# Reviewing nanobody swaps against IraP

The binding site on the anti-adapter protein IraP, from Enterobacterales, posed a problem of mixed chemistry. Its largely helical surface set nonpolar side chains among acidic ones, so a nanobody had to cover greasy patches without stranding nearby charges away from water. All structures and outcomes here were predicted by computation, and none was checked by experiment.

Target sequence: MLKPSVEASTEEKQLYGIKKAVIGLIEFVTTSLEQLGVDKLNEIVDPSLDELEVIIIELDKEASNYDDLNLRQALLLSRILISDIRQKNPEICAEGSRMLRRAQIL

Starting nanobody: QVQLQESGGGLVQAGGSLRLSCAASGSTSNIKVMGWYRQAPGKQREFVAISIEEKPFYAGSVKGRFTISRDNAKNTVYLQMNSLEPEDTAVYYCNVLNSGTLYWGQGTQVTVSA

Co-folded model of the target and the binder:
Amino acid sequence: MLKPSVEASTEEKQLYGIKKAVIGLIEFVTTSLEQLGVDKLNEIVDPSLDELEVIIIELDKEASNYDDLNLRQALLLSRILISDIRQKNPEICAEGSRMLRRAQIL
Amino acid sequence: QVQLQESGGGLVQAGGSLRLSCAASGSTSNIKVMGWYRQAPGKQREFVAISIEEKPFYAGSVKGRFTISRDNAKNTVYLQMNSLEPEDTAVYYCNVLNSGTLYWGQGTQVTVSA
């Protein structure tokens, strides 16, 4: 999605803001996973996995006001990745991370 | 590389306020995520607040008392801490996500006396 024009509705501008925040969240989670691995991310990285999940749920609640399937899928995949990190399966987490980095949110 | 400098910590009476700053310098470009964490003696480091782009999120224990904000022109994130309690005593750390790499600061001490 290109940056909304000056003439874009309030709804379009708000959706763009949500998409940017979700992209930022994905980068934060996937970078943390890459740098620390599943063991350290479960033990010492903040926000904790529980708090990351809360952030994802809050963003998904905001996104639910819009009909944007790619955004909703990216948020779902983000929650799945948090669950996979808790299970400490690095191969599944690496696959989930790759899927998220390929998400076409914009 | 990015360097982070926290400031604004100190000693304050319960009920008081402090404002922490964390300035990012060096090879900065498009810092999307900036956050605050804290570690009290004998405890694990815990999340306090994060700004993902312009959207703030808070730990439940600080919601309504703490406010995260950012100045993108200065690559600086702030934590306004109001209604401070002794249990807020900790070393406060910032982090930033810059161009696919997470950076952590050295920390600033906040001590809240009864």
């Amino acid at each position: 999605m290109l940056k909304p024009s000056v003439e874009a509705s309030t709804e379009e501008k708000q959706l763009y803001g949500i998409k940017k925040a979700v992209i930022g969240l994905i980068e934060f989670v996937t970078t943390s996973l890459e740098q620390l691995g599943v063991d350290k991310l479960n033990e010492i990285v903040d926000p904790s996995l529980d708090e990351l999940e809360v952030i994802i749920i809050e963003l998904d609640k905001e996104a639910s006001n819009y009909d944007d399937l790619n955004l909703r899928q990216a948020l779902l995949l983000s929650r799945i990745l948090i669950s996979d990190i808790r299970q400490k399966n690095p191969e599944i987490c690496a696959e989930g991370s790759r899927m998220l980095r390929r998400a076409q949110i914009l | 590389q990015v360097q982070l400098q926290e400031s604004g910590g100190g000693l304050v009476q319960a009920g008081g306020s402090l404002r922490l700053s964390c300035a990012a310098s060096g090879s900065t470009s498009n810092i999307k995520v900036m956050g605050w964490y804290r570690q009290a003696p004998g405890k694990q480091r815990e999340f306090v607040a994060i700004s993902i782009e312009e959207k703030p999120f808070y730990a439940g224990s600080v919601k309504g008392r703490f406010t995260i904000s950012r100045d993108n022109a200065k690559n600086t994130v702030y934590l306004q801490m109001n209604s401070l309690e002794p249990e807020d005593t900790a070393v406060y750390y910032c982090n930033v996500l810059n161009s696919g790499t997470l950076y952590w600061g050295q920390g600033t001490q906040v001590t809240v006396s009864a």

Residues are numbered sequentially along each chain, not by an antibody scheme. Every swap was made in the nanobody, and each variant was built on and compared with the current lead, initially the starting design.

## Variant 1: V33P and F57N

V33 in CDR1 had rested on the target's G24 and F28, and F57 in CDR2 on its I55, E58 and L59. Carrying V33P and F57N, the modelled complex appeared less stable than the current lead. No reliable pose emerged. Proline may have strained the loop, or asparagine may have covered the nonpolar patch poorly.

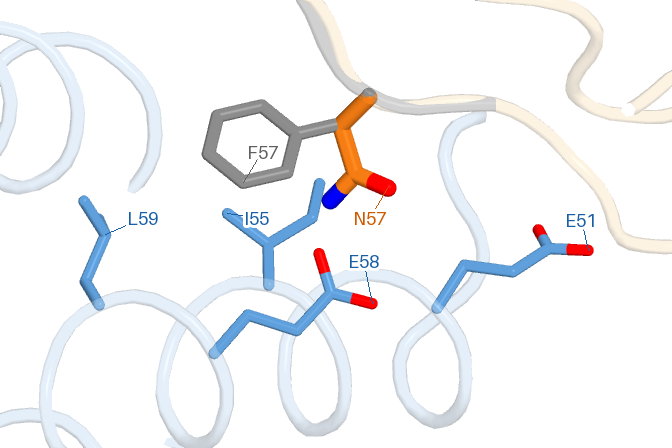
F57N is overlaid on the earlier design's pose near target E51, I55, E58 and L59, with the old side chain gray, the new one orange and target residues blue. These views use one predicted model apiece and draw its polar contacts as dashes; the text goes by what most predictions agree on, which may be fewer bonds.

## Variant 2: F57W and L102W

Tryptophan replaced both F57, which lay on target I55, E58 and L59, and CDR3's L102, which lay on target F28, T31 and S32. The variant looked like a worse binder than the current lead in prediction. Its placement was uncertain, perhaps because one or both sites lacked room for so large a ring.

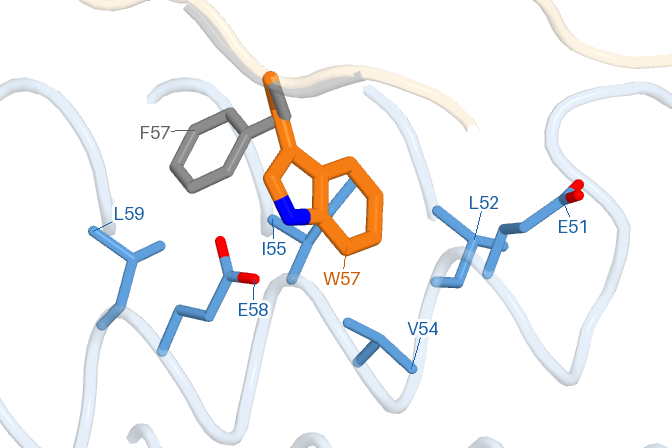
F57W is overlaid on the earlier design's pose near target V54, I55, E58 and L59.

## Variant 3: G100S and L102F

In CDR3, G100 had only grazed target T31, while L102 covered target F28, T31 and S32. The model suggested that G100S with L102F left affinity lower than before. It gave no dependable pose. A rigid ring might have fitted leucine's place badly, though the serine could not be cleared of blame.

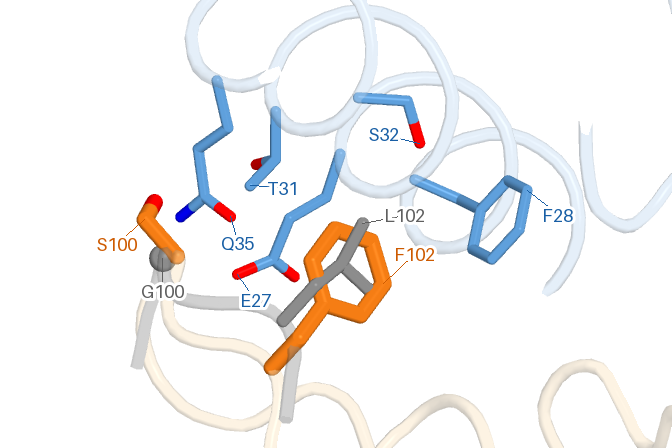
L102F and G100S are shown with target E27, F28, T31, S32 and Q35.

## Variant 4: V33Q and L102K

V33 and L102 had both touched target F28, with V33 also against G24 and L102 against T31 and S32. Predicted binding after V33Q and L102K was tentatively reduced. The nanobody found no convincing position, plausibly because an amide and a charge made poor substitutes for hydrocarbon around an aromatic ring.

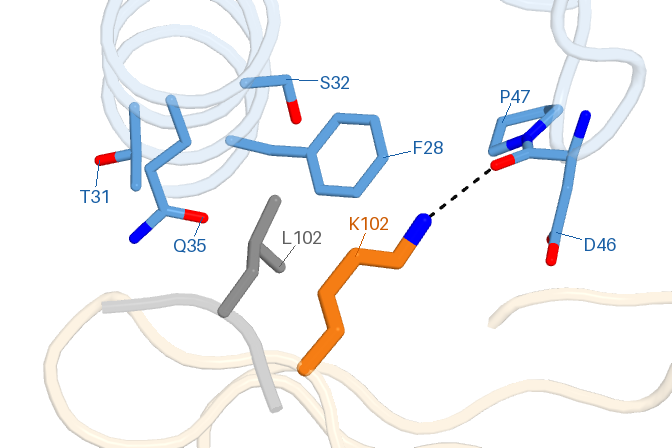
L102K is shown with target F28, T31, S32 and Q35.

## Variant 5: L97M

L97 in CDR3 had sat against target E27, F28 and T31. With L97M, the computed complex appeared less stable than the current lead, and its pose was unresolved. Since methionine is also nonpolar, leucine's compact, branched shape probably mattered.

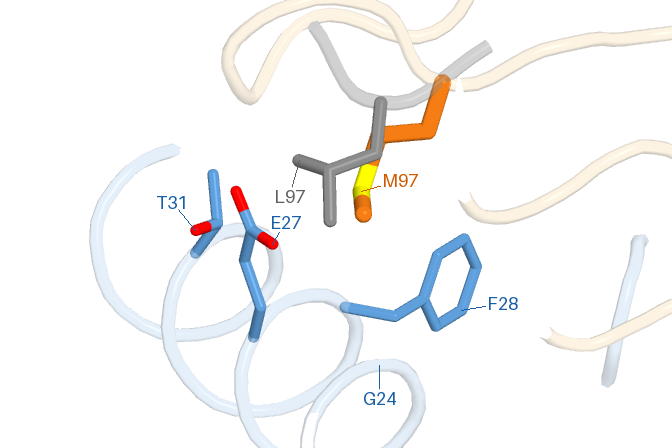
L97M is shown with target G24, E27, F28 and T31.

## Variant 6: T101V

T101 in CDR3 had just brushed target T31 and Q35. The T101V variant was predicted to be a worse binder than the current lead. No trustworthy pose resulted, and such faint original contacts did not explain why trading a hydroxyl for a methyl mattered.

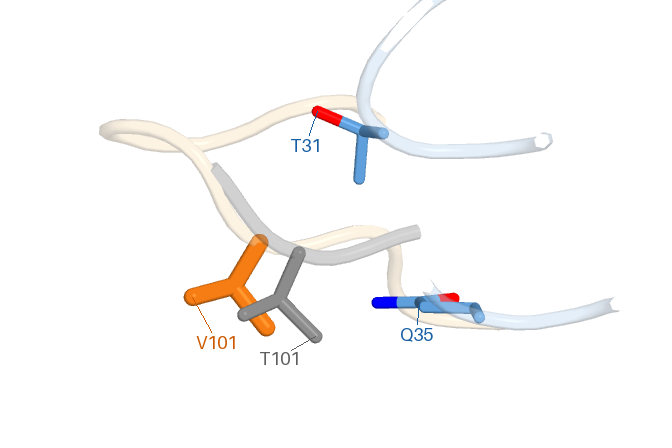
T101V is shown with target T31 and Q35.

## Variant 7: I52T and K55R

In CDR2, I52 had covered target A21, G24 and L25. K55 had lain along target I18, A21 and L59 and formed a salt bridge with E62. The model put affinity after I52T and K55R lower than before, without settling on a pose. Arginine preserved the charge, so lost nonpolar cover at position 52 was a plausible but unisolated cause.

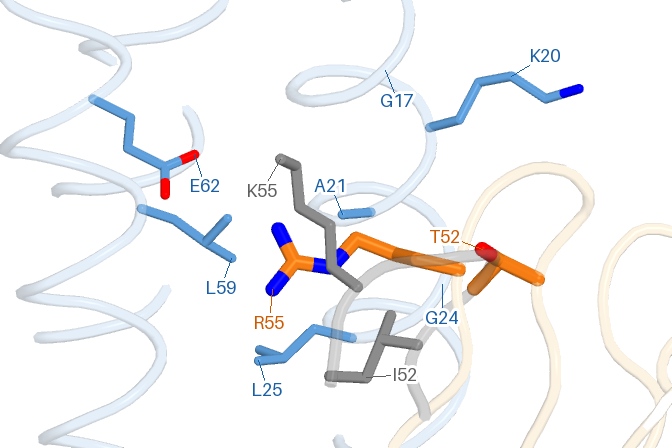
K55R and I52T are shown with target A21, G24, L25, L59 and E62.

## Variant 8: K55Y

Tyrosine replaced K55, the lysine that ran past target I18, A21 and L59 to pair with E62. Predicted binding after K55Y was tentatively improved. Y55 packed against target A21, L59 and E62 and hydrogen-bonded to E62. A ring probably covered this largely nonpolar patch well enough to outweigh the lost salt bridge. K55Y was carried forward.

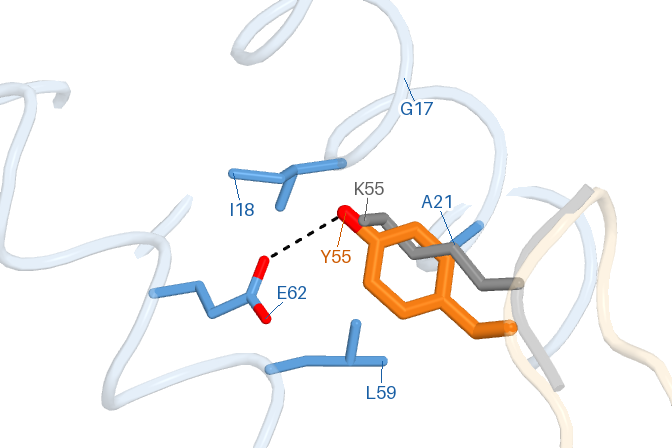
K55Y is shown with target I18, A21, L59 and E62.

## Variant 9: N95Y and G100R

These CDR3 positions had made only glancing contact, N95 with target F28 and G100 with target T31. Carrying N95Y and G100R, the modelled complex appeared far more stable than the current lead.

Y95 packed against target F28. R100 lay on target T31, hydrogen-bonded to T30 and T31, and formed a salt bridge with E34. Elsewhere, the nanobody's R45 paired with target D46 and its I50 reached target P47, while Y55 stopped packing on target E62. Both swaps seemed to supply matching chemistry, ring against ring and cation against acid, though their shares could not be separated here. Both were kept.

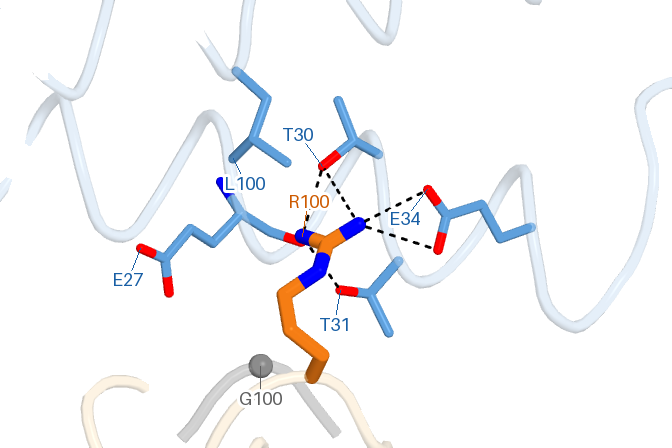
G100R is shown with target E27, T30, T31 and E34.

## Variant 10: Y95D

Aspartate replaced Y95, which had rested on target F28. The Y95D variant looked like a far worse binder than the current lead in the model. D95 sat close to the like-charged target D46, and the nanobody's L102 lost its packing on target T31 and S32. Charge repulsion probably compounded the loss of the ring.

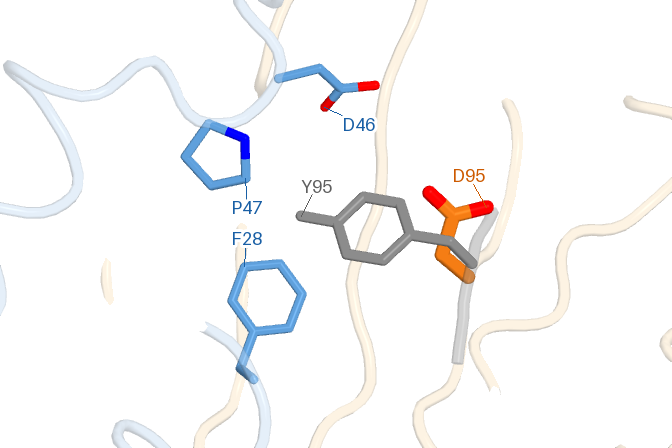
Y95D is shown with target F28, D46 and P47.

## Variant 11: Y95N and N98H

Y95, the partner of target F28, reverted to asparagine, and CDR3's N98, which had no steady target contact, became histidine. The model suggested that these swaps left affinity far lower than before. N95 scarcely reached F28, H98 made no lasting contact, and the nanobody's L102 slipped off target T31. The missing tyrosine was the likelier cause.

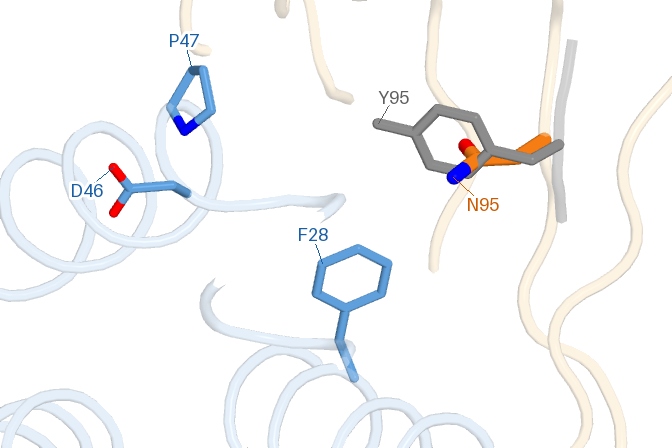
Y95N is shown with target F28, D46 and P47.

## Variant 12: V33L and L97V

V33 had met target G24 and F28, and L97 target E27, F28 and T31. Predicted binding after V33L and L97V was, tentatively, much reduced, and no credible pose was found. Both positions stayed aliphatic, which suggested a problem of fit: crowding at 33, a gap at 97, or both.

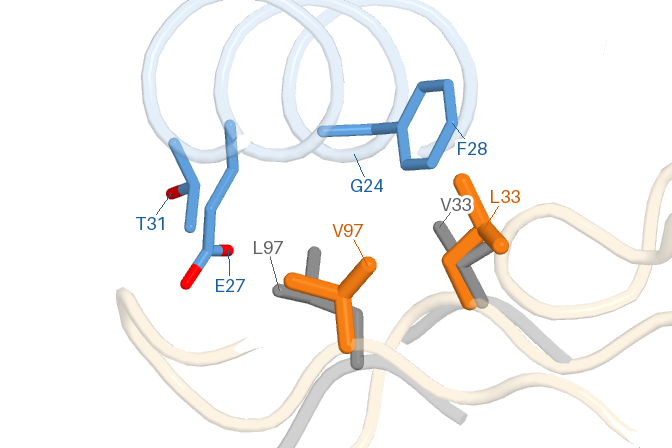
L97V and V33L are shown with target G24, E27, F28 and T31.

## Variant 13: T28I and T101V

The nanobody's T28, in CDR1, had no steady target contact, and its T101 only skimmed target T31 and Q35. With T28I and T101V, the computed complex appeared more stable than the current lead.

I28 remained clear of the target and V101 stayed marginal, so the contacts did not explain the gain. T101V alone had fared worse in the starting design, and either T28I or the intervening swaps could have made the difference. Both swaps were carried forward.

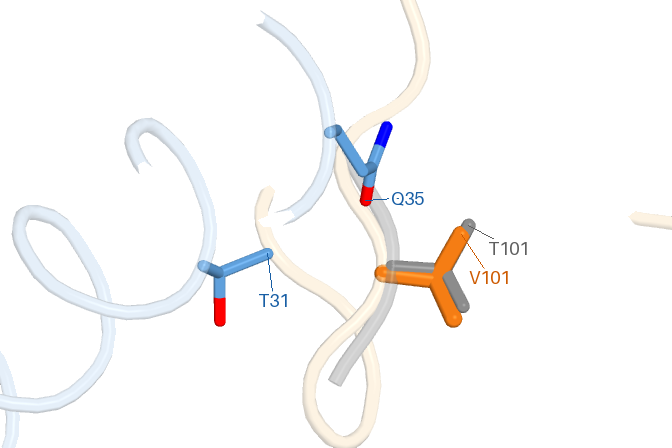
T101V is shown with target T31 and Q35.

## Variant 14: Y95N and R100Y

Y95 had packed on target F28. In the current lead, R100 lay against target E27, T31 and L100, hydrogen-bonded to T30, T31 and the E27 backbone, and paired with E34. The variant with Y95N and R100Y was predicted to be a far worse binder.

N95 hardly met F28, and Y100 packed on target E27 and R101 without arginine's polar bonds. The nanobody's F47 lost its backbone hydrogen bond to target V45, and its I50 left target P47. Because Y95N had already featured in a large drop, the cost of losing arginine remained unclear.

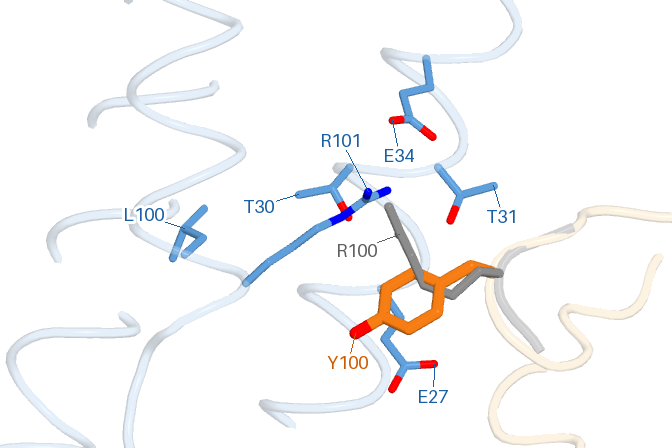
R100Y is shown with target E27, T30, T31, E34, L100 and R101.

## Variant 15: I52P and Y55W

I52 had covered target A21, G24 and L25, and Y55 by now lay on target G17, I18, A21 and L59. The model placed affinity after I52P and Y55W far lower than before and offered no firm pose. Proline may have distorted CDR2, or tryptophan may have been too bulky against the helix.

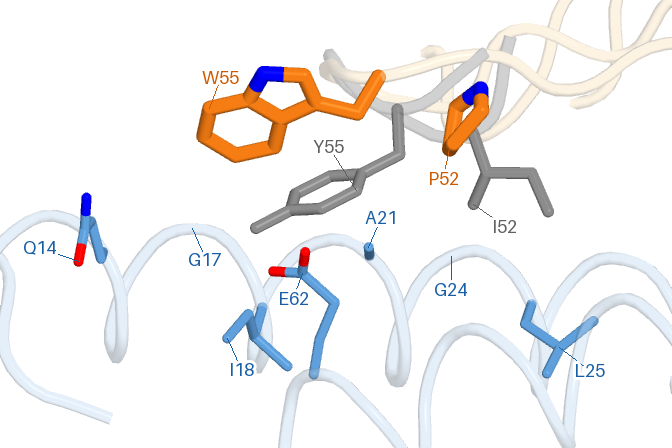
Y55W and I52P are overlaid on the earlier design's pose near target G17, I18, A21, G24 and L25.

## Variant 16: V33M and L102K

V33 had touched target G24 and F28. L102 had packed on target F28, T31 and S32, with a backbone hydrogen bond to Q35. Predicted binding after V33M and L102K was, tentatively, sharply reduced, and the pose was undetermined. As in variant 4, a longer residue at 33 came with a charge at 102, and either could have disturbed the packing around F28.

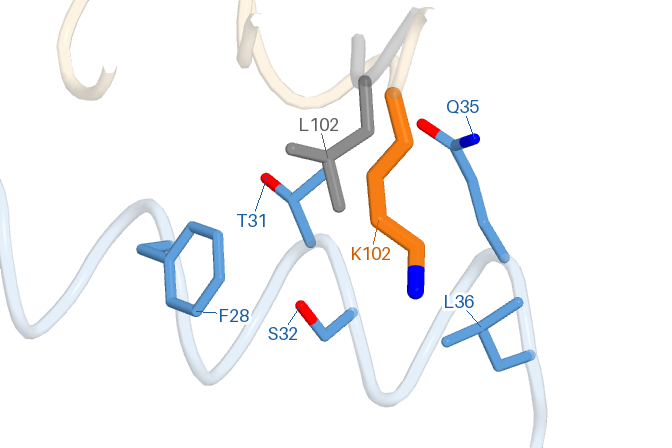
L102K is overlaid on the earlier design's pose near target F28, T31, S32 and Q35.

## Variant 17: Y55F

This swap removed the hydroxyl from Y55, whose ring lay on target G17, I18, A21 and L59. Carrying Y55F, the modelled complex appeared about as stable as the current lead. F55 kept the same neighbors, suggesting that the ring did most of the work. The nanobody's Y95 gained a hydrogen bond to the target's D46 backbone, while its F47 lost the one to target V45. The current lead kept its tyrosine.

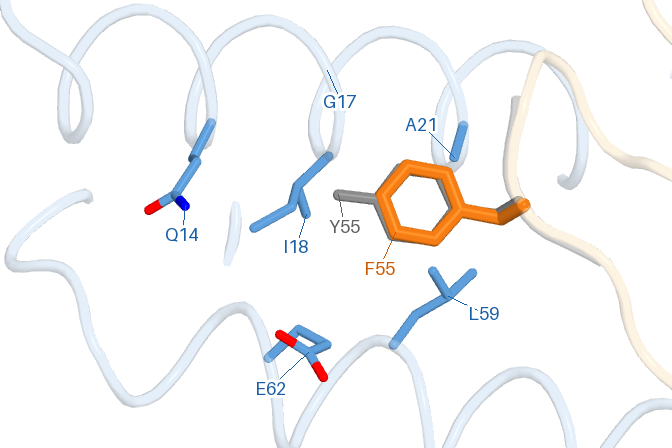
Y55F is shown with target G17, I18, A21, L59 and E62.

## Variant 18: Y95T

Threonine replaced the Y95 ring that lay against target F28. The Y95T variant looked like a far worse binder than the current lead in prediction.

T95 made no steady target contact. The nanobody also lost K32's salt bridge to target E27, Y37's packing on target D46 and F47's backbone bond to target V45, although F47 newly touched target S48. A neutral swap sufficed for this drop, suggesting that position 95 needed the ring's reach and helped seat the wider interface.

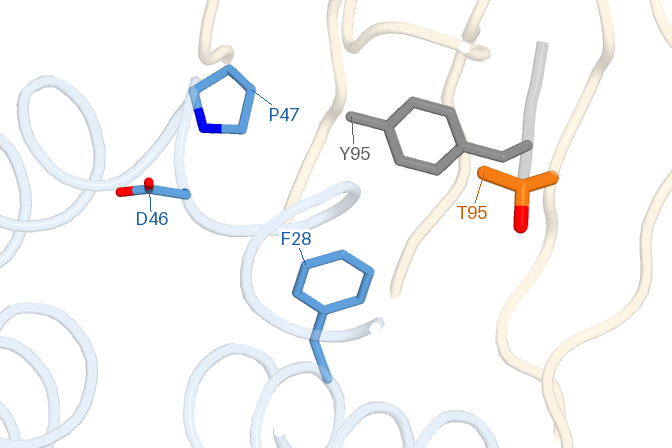
Y95T is shown with target F28, D46 and P47.

## Variant 19: Y55R and L102T

Y55 had covered target G17, I18, A21 and L59, while L102 packed on target F28, T31 and S32 and bonded through its backbone to Q35. The model suggested that Y55R with L102T left affinity far lower than before.

R55 kept target I18 and A21 and formed a salt bridge with E62, but T102 only grazed target T31 and Q35. The nanobody's R100 lost its hold on target T30 and L100 and came near the like-charged target R101, and its F47 lost the backbone bond to target V45. The new salt bridge apparently could not offset the combined losses.

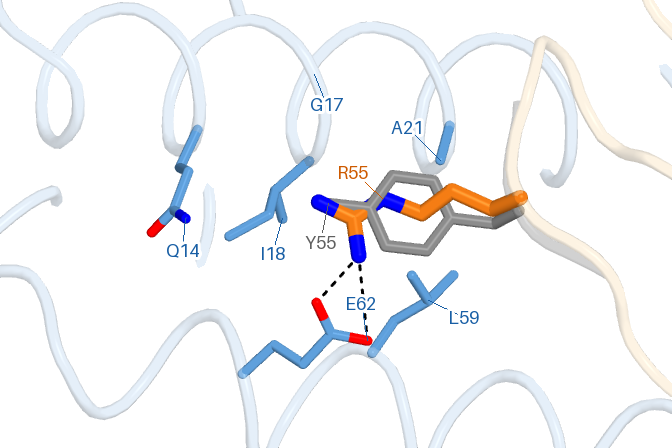
Y55R is shown with target G17, I18, A21, L59 and E62.

## The final design and what IraP wants

The best design overall was variant 13, carrying T28I, K55Y, N95Y, G100R and T101V. It had a confidently modelled interface and was predicted to bind far better than the start.

Final nanobody: QVQLQESGGGLVQAGGSLRLSCAASGSISNIKVMGWYRQAPGKQREFVAISIEEYPFYAGSVKGRFTISRDNAKNTVYLQMNSLEPEDTAVYYCYVLNSRVLYWGQGTQVTVSA

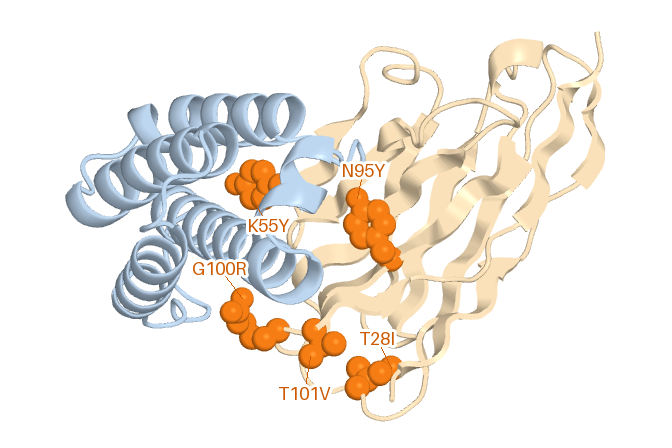
The whole final complex is shown with the target pale blue, the nanobody pale orange and side chains that differ from the start as orange spheres.

The predictions favored close nonpolar packing around target F28, supplied by the nanobody's V33, I50, Y95, L97 and L102. Tyrosine at 95 had the firmest support, since small polar or acidic replacements fared far worse. Leucine suited 97 better than methionine. Every variant altering 33 or 102 also lost ground, though always with a second swap present.

In CDR2, the predictions favored tyrosine or phenylalanine at 55, over target A21 and L59, ahead of a salt bridge to E62. They also supported keeping I52 on target G24 and L25 and F57 on target I55 and L59, on evidence from paired swaps only.

Around this core, the final model matched the nanobody's K32 with target E27, its E53 with target K20, and its R100 with target T30, T31 and E34, although arginine's contribution was never isolated. Framework Y37 and F47 held the target loop around D46. The value of the nanobody's I28 and V101 remained unexplained.

The predictions argued against an acid near target D46 and against small side chains at 95. More tentatively, they disfavored proline or tryptophan at the packed positions tried, and polar or resized substitutes for the aliphatic residues surrounding target F28.